Sequence changes in a nanobody designed against a bacterial DUF5615 domain-containing protein

Target sequence: MRVLLDENLPHDLARVIPGHAVSTVQGLGWAGTKNGALLKRAGGECDVFVTMDGNIEHQQDLVNLPFGVVVIGAASNRMADLQPVIPDLLQAIGGVGLGEVRRVGIPPKGRERFRTAR

Starting nanobody sequence: QVQLQESGGGLVQPGGSLRLSCAASGFTLSDYTMGWVRQAPGEGREWVSAIFSFLDFLYYADSVKGRFTIARDNVKNTLYLLMDSLKSDDTAVYYCARLSLNYSMFLENVDYWGQGTQVTVSS

A model of the two together, with the target as the first chain:
């Protein structure tokens, strides 16, 4: 699949995503593009968009996108903090559907407590 | 079929101790990331502790570090939460949770919940 990595991800992350055509926002010359315009540009250019922006689902209408979105939660964008997430990331990349959002890793502190009323 | 059954809750005074148990059936507990989530009245669910299937890493919320211990008994297929030095702020329903991923604490990635067990800490 064609995988597009957001600019908040390290370039070295592409090296641990085998079996896919991996591009980066930086490598396409799209650095600094705001999320709305970026997602519009990504249409037709990728099958999966990967980001660390945990608020993207609240900022944008994702259900109608012609690609899937995978959101990584981690302490930082350093490869050492991303390493534990990589197996789940690869599964999510392979399994996410069009207009679907999947989350892998550890959520930001303080927000999870107030989102579920079960 | 997958089931998680919590027990061991109750009424306890501040400074007291409880041991929660989560008996798992229908799967091998050690193959999954497992944890404890609590919900106080009128509040959302919060992670208390977890054992990740990724290298058996442990998580503890800052509010419980040094007081709570998560443990697993693979022979009994049972997850435990040993709670010491209990405070009134620990009053909540405690849920056992199984995650669908190896290294996740997003609540949306919980695929099975127990029924919950009430812990009440009052003087």
């Amino acid at each position: 699949m064609r995988v597009l990595l957001d600019e908040n991800l390290p370039h070295d992350l592409a090296r641990v995503i085998p079996g896919h055509a991996v591009s980066t926002v930086q490598g396409l010359g799209w650095a600094g593009t705001k999320n709305g315009a970026l997602l519009k540009r990504a249409g037709g250019e990728c099958d999966v968009f990967v980001t660390m922006d945990g608020n993207i689902e609240h900022q944008q209408d994702l259900v109608n996108l012609p690609f899937g979105v995978v959101v990584i939660g981690a302490a930082s964008n350093r490869m050492a903090d991303l390493q534990p997430v990589i197996p789940d990331l690869l599964q999510a990349i392979g399994g996410v559907g069009l207009g679907e959002v999947r989350r892998v890793g550890i959520p930001p502190k303080g927000r999870e407590r107030f989102r579920t009323a079960r | 079929q997958v089931q998680l059954q919590e027990s061991g809750g109750g009424l306890v005074q501040p400074g007291g101790s409880l041991r929660l148990s989560c008996a798992a059936s229908g799967f091998t507990l050690s193959d999954y990331t497992m944890g404890w989530v609590r919900q106080a009245p009128g509040e959302g669910r919060e992670w208390v502790s977890a054992i990740f299937s990724f290298l058996d890493f442990l998580y503890y919320a800052d509010s419980v570090k040094g007081r709570f211990t998560i443990a697993r008994d693979n022979v009994k297929n049972t997850l435990y939460l040993l709670m010491d030095s209990l405070k009134s702020d620990d009053t909540a329903v405690y849920y056992c949770a199984r995650l669908s991923l190896n290294y996740s604490m997003f609540l949306e990635n919980v695929d099975y919940w127990g029924q919950g067990t009430q812990v009440t800490v009052s003087s």

The site on the target, a DUF5615 domain-containing protein, spans a helical stretch (P84, V85, D88), strand residues (G73, R103, V104) and a loop running onward from G105. The starting nanobody covers it mainly with CDR3 residues L101 to N109. In the binder's CDR2, F52 rests on target I106 and F54 on target P84, while acidic framework residues pair with target K109 and R113. Numbering is sequential along each chain and follows no antibody scheme.

All structures are computed, and the effect of each change is inferred from a prediction of the interface rather than measured. Each variant is made from, and compared with, the best design so far, called the parent. Changes always refer to the binder.

Following L101H, the nanobody is predicted to bind the target far more weakly, and the parent stays. In the parent, L101 of CDR3 lies against target D88 and V104, whereas the histidine variant cannot be placed reliably. A polar ring may be a poor substitute for an aliphatic side chain where the target's helix meets its strand.

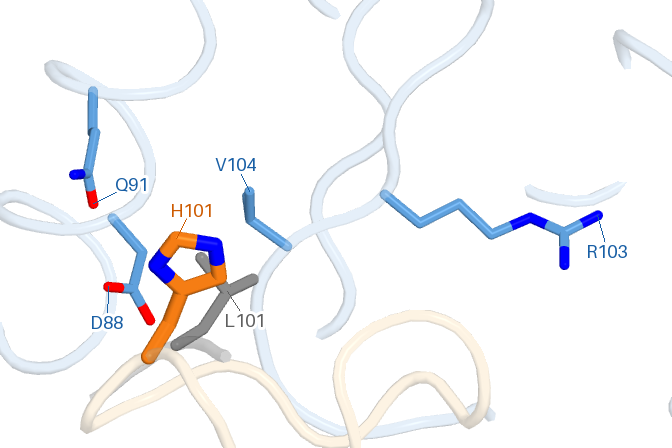
Binder change L101H is shown near target D88, Q91 and V104, with the old side chain gray, the new one orange and target residues blue. These views use one predicted model apiece and draw its polar contacts as dashes; the description keeps to bonds found in a majority of the models.

Predicted affinity for the F54L, F106M variant goes down sharply, and neither change is kept. Binder F54 normally touches target P84, and binder F106 spreads across target G73 and the stretch from R103 to P107. The variant has no dependable pose. Losing the broad ring at 106 is a plausible cause, but the two changes are not separated here.

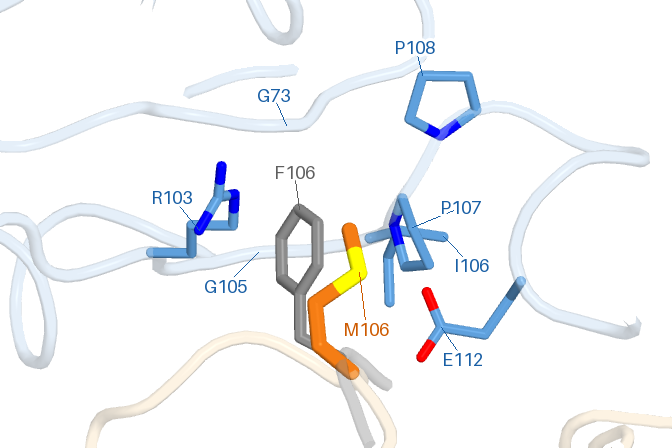
Binder change F106M is laid onto the parent's pose beside target G73, R103 and P107.

The F54V, L55V, M105L variant is expected to leave the nanobody better able to bind, and it becomes the parent. In CDR2, V54 gives up the phenylalanine's contact with target P84, while V55 grazes that proline, where L55 had no lasting contact. In CDR3, L105 keeps the methionine's main-chain hydrogen bond with target G105 and its packing against target I106. The less flexible leucine may fill this space at lower cost, but the contacts do not show which change helps.

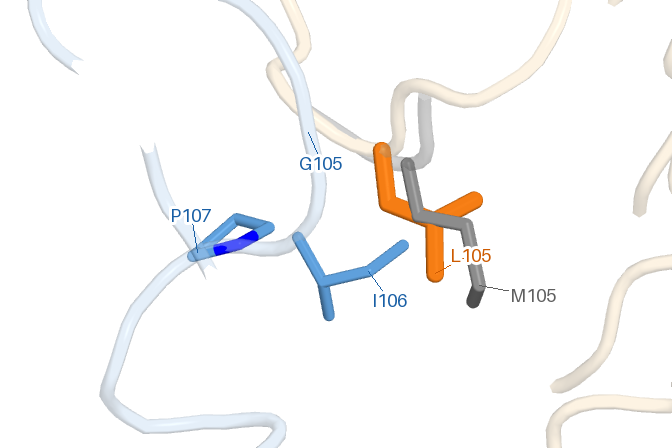
Binder change M105L is shown with target G105, I106 and P107.

The F57L, Y103R variant is modelled as a far weaker binder than the parent and is dropped. Binder F57 in CDR2 has no lasting contact, but binder Y103 in CDR3 lies against target P84, V85 and I106, with main-chain hydrogen bonds to target D88 and G105. No trustworthy pose emerges for the variant. A charged arginine probably suits this nonpolar patch poorly, although F57L may contribute.

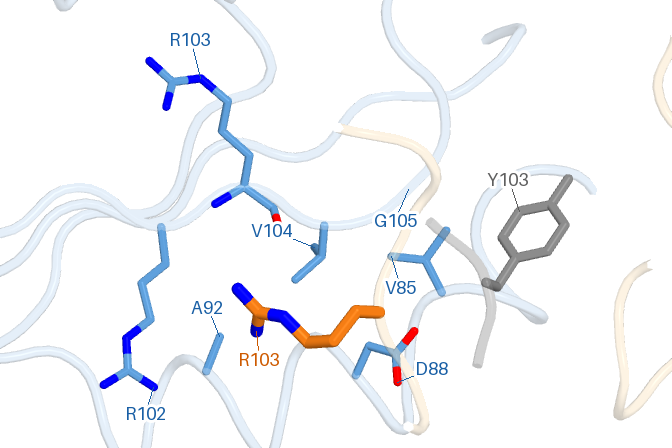
Binder change Y103R is overlaid on the parent's pose near target V85, D88 and V104.

With L101S, computed binding is much weaker, so leucine is retained. The model cannot settle on a placement, and serine is probably too short and polar to reproduce the leucine's packing on target D88 and V104. Together with the histidine result, this suggests a need for aliphatic bulk at binder position 101.

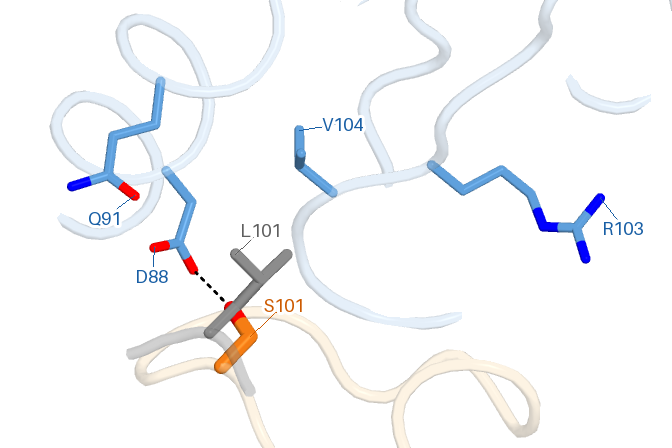
Binder change L101S is shown beside target D88, Q91 and V104.

Predicted affinity for the F57K variant goes up, and it becomes the parent. Neither phenylalanine nor lysine holds a steady contact with the target from this CDR2 position, so the contacts do not explain the gain. One possibility is that a position outside the interface is better served by a charged side chain than by a hydrophobic ring.

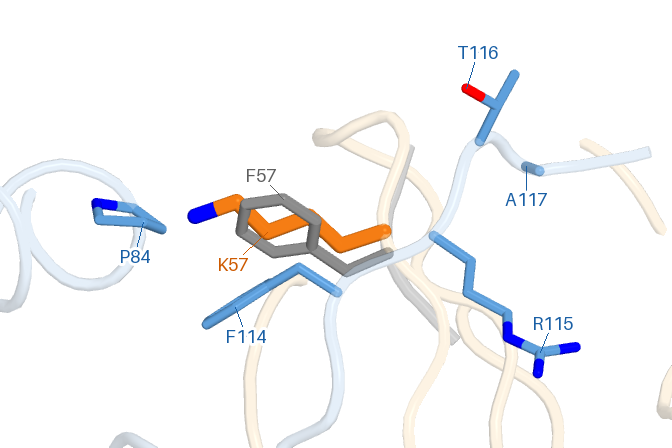
Binder change F57K is shown with target P84 and F114 to A117.

The F106L variant is predicted to leave the nanobody much less able to bind, and it is set aside. The parent's ring covers target G73 and R103 to P107, while the leucine variant finds no reliable position. Because this change stands alone, it suggests that hydrophobicity is not enough at binder position 106. A flat ring probably fits better over the backbone left exposed at target G73 and G105.

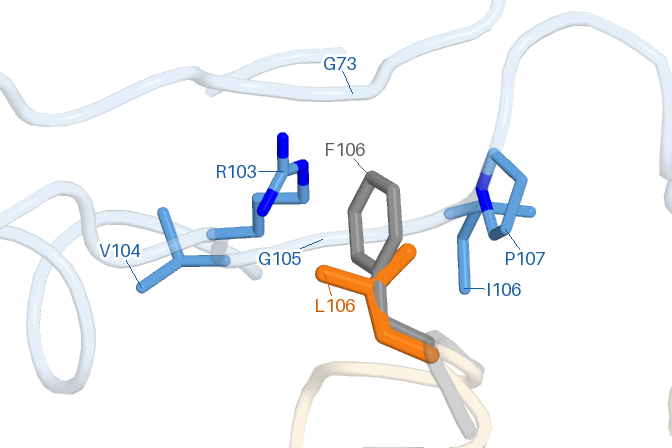
Binder change F106L is laid onto the parent's pose among target G73, G105 and P107.

The D56L, L58K, S104G variant is computed to be a much weaker binder than the parent, which is kept. Binder D56 and L58 in CDR2 make no persistent contact, whereas binder S104 in CDR3 touches target G105 and hydrogen bonds to its backbone. The variant's placement is uncertain. Glycine removes the hydroxyl and may loosen the loop, though the altered charge of CDR2 could also matter.

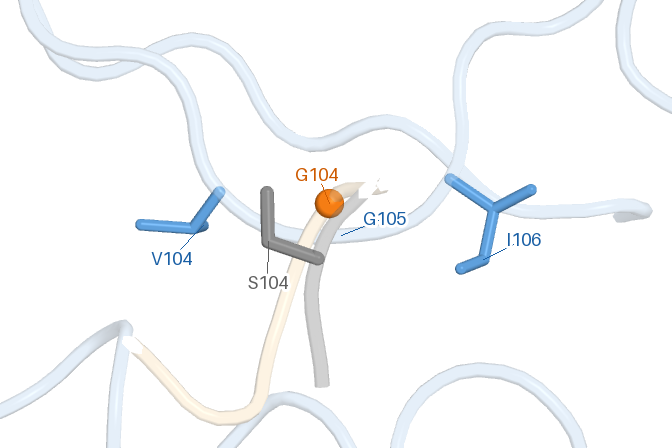
Binder change S104G is overlaid on the parent's pose next to target V104, G105 and I106.

Following S104H and F106Q, the nanobody is expected to bind far more weakly, and both changes are discarded. They remove the hydroxyl that bonds to target G105 and the ring that lies over target G73 and its neighbours, and no credible pose remains. Crowding by histidine or the loss of flat nonpolar surface could each account for this.

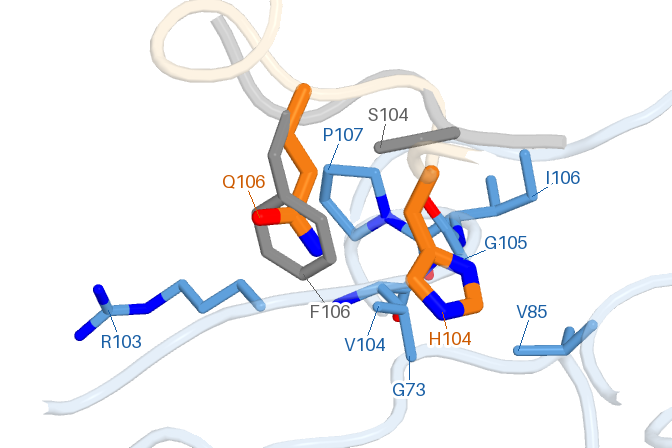
Binder changes F106Q and S104H are laid onto the parent's pose near target G73, V85 and G105.

Modelled affinity for the N102P, F106Y variant goes up, and both changes pass into the parent. Binder N102 hydrogen bonds to target D88 through its backbone and side chain; proline, which lacks a backbone NH, only brushes it. Binder Y106 keeps the phenylalanine's contacts except that with target I106. The pose also shifts. Binder S104 gains a main-chain hydrogen bond to target D88 and stops packing against target G105, binder L101 trades target V104 for Q91, and framework K65 comes close to the like charge of target K109. Proline may stiffen CDR3 in a useful shape while the serine takes over bonding to the aspartate, but neither change can be credited alone.

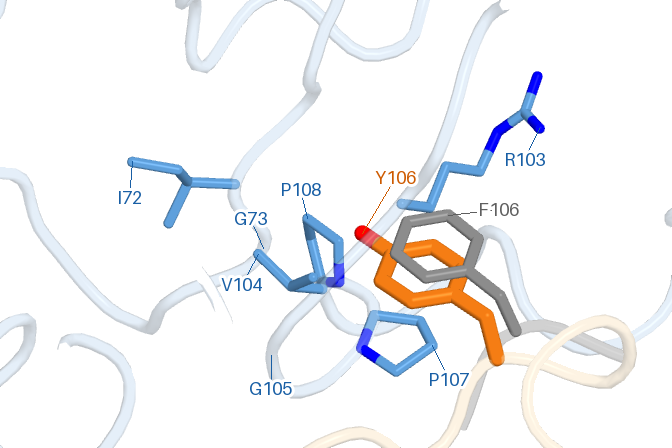
Binder change F106Y is shown among target G73, R103, G105 and P107.

The F52W, S104H, Y106V variant is predicted to leave the nanobody far less able to bind, and it is not carried forward. In the parent, F52 rests on target I106, S104 sits against target V104 while hydrogen bonding to target D88 and G105, and Y106 covers the surface around target G73. The variant yields no dependable complex. Added bulk at the first two positions and loss of the ring at the third are all possible causes.

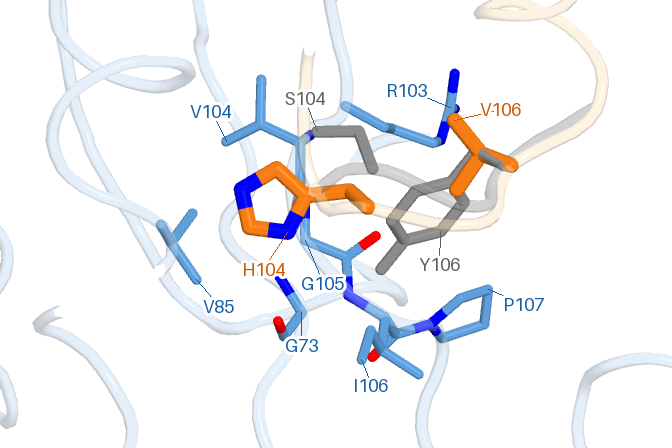
Binder changes Y106V and S104H are overlaid on the parent's pose near target G73, V85 and V104.

The F52I, E108Y variant is expected to be a far weaker binder than the parent and is rejected. Binder E108 in CDR3 lies along target R103, forming a salt bridge with its side chain and a hydrogen bond to its backbone. Tyrosine cannot supply that charge, and isoleucine removes the ring that meets target I106. With both changed and no reliable pose, their shares of the loss are unknown.

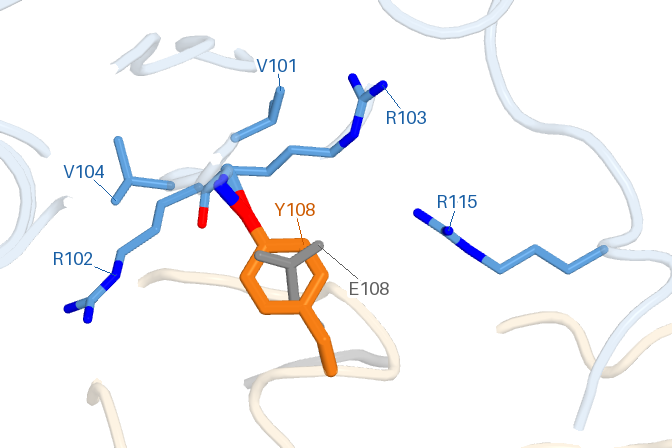
Binder change E108Y is shown with target R102, R103 and R115.

After L105N and N109I, modelled binding is much weaker, and the parent is unchanged. Binder L105 lies against target I106, and binder N109 hydrogen bonds to the backbone of target R103. The variant, which cannot be placed with confidence, puts a polar group at the nonpolar contact and a nonpolar group at the hydrogen bond. Either mismatch could be responsible.

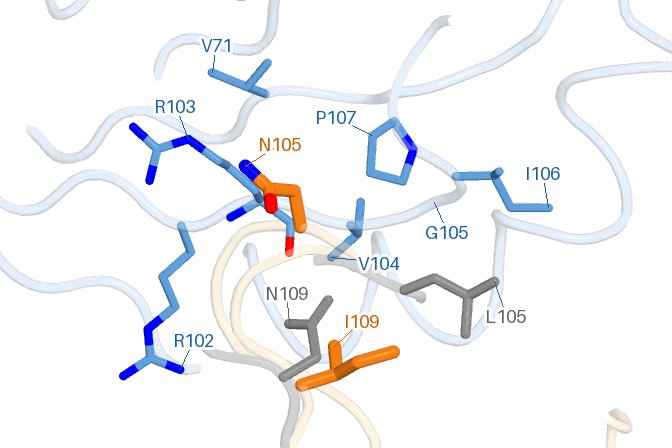
Binder changes L105N and N109I are laid onto the parent's pose beside target R103, G105 and I106.

Computed affinity for the S104T, Y106Q variant falls steeply, so neither change is adopted. No firm pose is found. Threonine keeps a hydroxyl but adds a methyl group where the serine fits against target V104, and glutamine lacks the flat face that tyrosine presents to target G73 and G105. The lost ring could be enough, so tolerance for threonine remains an open question.

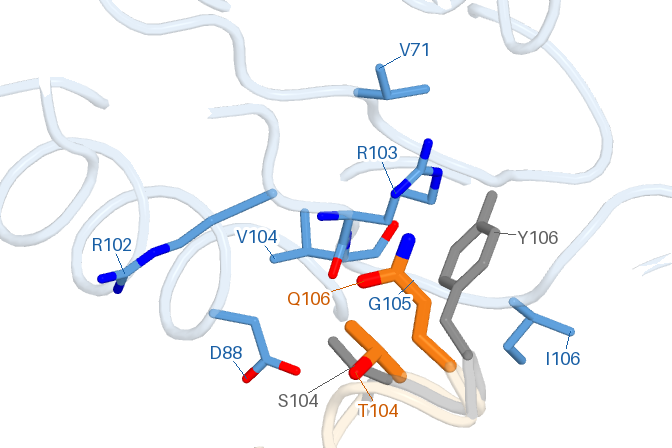
Binder changes Y106Q and S104T are overlaid on the parent's pose near target D88, V104 and G105.

The S104F, L105I variant is expected to leave the nanobody much less able to bind, and it is dropped. Its position on the target is unresolved. Phenylalanine cannot make the serine's side-chain hydrogen bonds to target D88 and G105 and needs far more room. Isoleucine, branched close to the backbone, might also disturb the main-chain pairing of binder residue 105 with target G105.

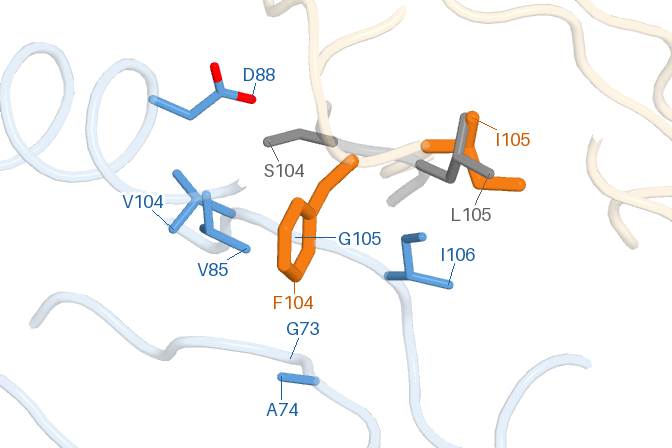
Binder changes S104F and L105I are laid onto the parent's pose beside target D88, G105 and I106.

The S104Y variant is predicted to be a much weaker binder than the parent, so serine stays. This change alone is enough to leave the complex without a convincing pose. Although tyrosine has a hydroxyl, it sits at the far end of a ring, and the space the serine occupies between target D88, V104 and G105 appears too small for it.

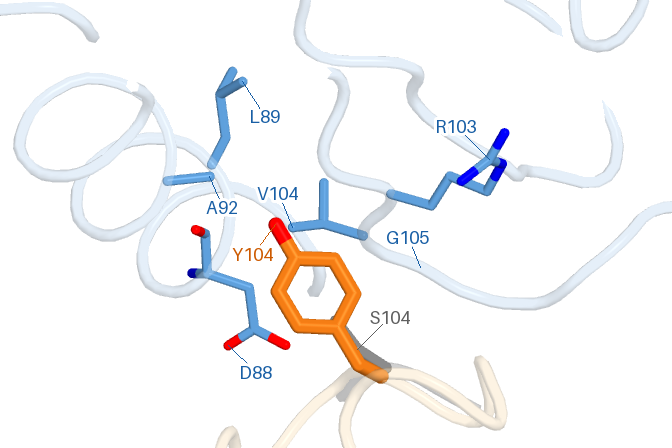
Binder change S104Y is shown among target D88, L89, V104 and G105.

Following F52L, Y103L and Y106F, the nanobody is computed to bind far more weakly, and the parent stands. The variant has no reliable placement. Leucines replace the binder rings that meet target I106 and, in the case of Y103, target P84 and V85. Phenylalanine served at binder position 106 in earlier parents, so the leucines are the likelier cause, though this is not isolated.

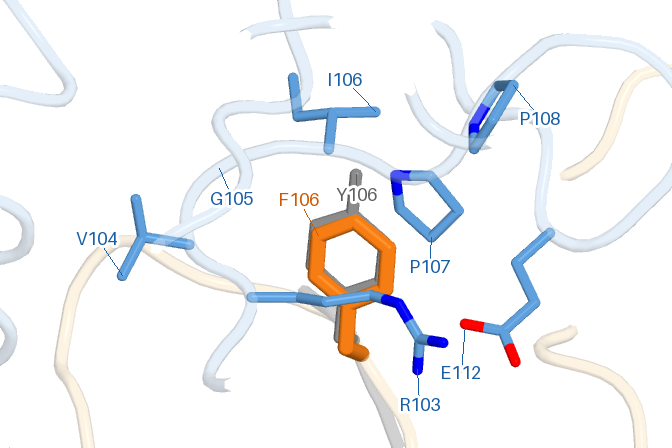
Binder change Y106F is shown with target R103, G105 and P107.

Predicted affinity for the Y103V variant goes down greatly, and tyrosine is retained. Valine could in principle keep the main-chain bonds to target D88 and G105, yet no trustworthy pose results. Its short side chain probably cannot span target P84, V85 and I106 as the tyrosine ring does.

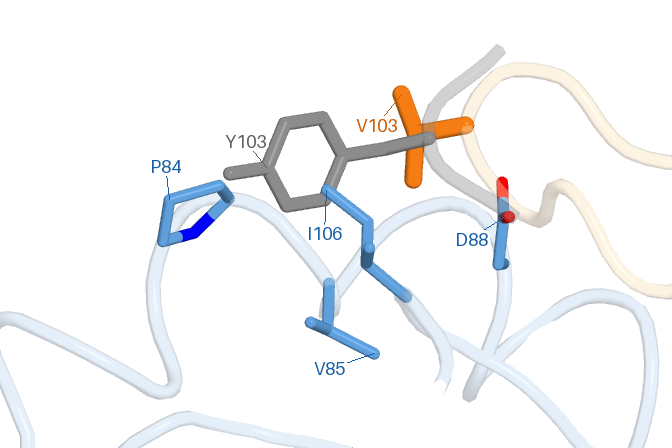
Binder change Y103V is shown beside target P84, V85, D88 and I106.

The best design overall carries F54V, L55V, F57K, N102P, M105L and F106Y. It is predicted to bind far better than the starting nanobody, and its interface is modelled with confidence.

Final nanobody sequence: QVQLQESGGGLVQPGGSLRLSCAASGFTLSDYTMGWVRQAPGEGREWVSAIFSVVDKLYYADSVKGRFTIARDNVKNTLYLLMDSLKSDDTAVYYCARLSLPYSLYLENVDYWGQGTQVTVSS

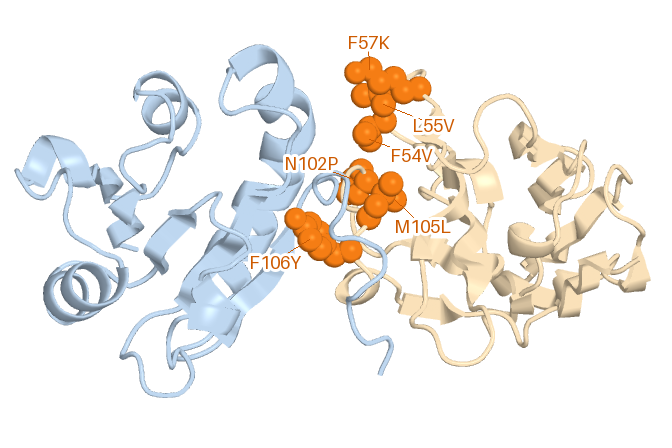
The whole final complex is shown with the target pale blue, the binder pale orange and side chains that differ from the start as orange spheres.

The predictions favor an interface carried by CDR3, whose backbone pairs with target G105 through binder residues 103 and 105. They favor tyrosine at binder position 103, against target P84, V85 and I106, and an aromatic ring at binder position 106, over target G73 and G105. Between them, the small binder S104 hydrogen bonds to target D88 and G105, while binder L101 supplies aliphatic packing against target D88 and Q91.

The best design also places binder F52, Y59 and L105 on target I106, binder E108 and N109 on target R103, and framework D62 in a salt bridge with target K109, though none of these is tested alone. Proline is accommodated at binder position 102, and lysine is preferred to phenylalanine at 57. On the binder, the predictions argue against polar replacements at 101, bulk at 104 and nonaromatic side chains at 103 or 106. Less directly, they argue against replacing F52 or giving up the nonpolar side chain at 105, the negative charge at 108 or the hydrogen-bonding amide at 109.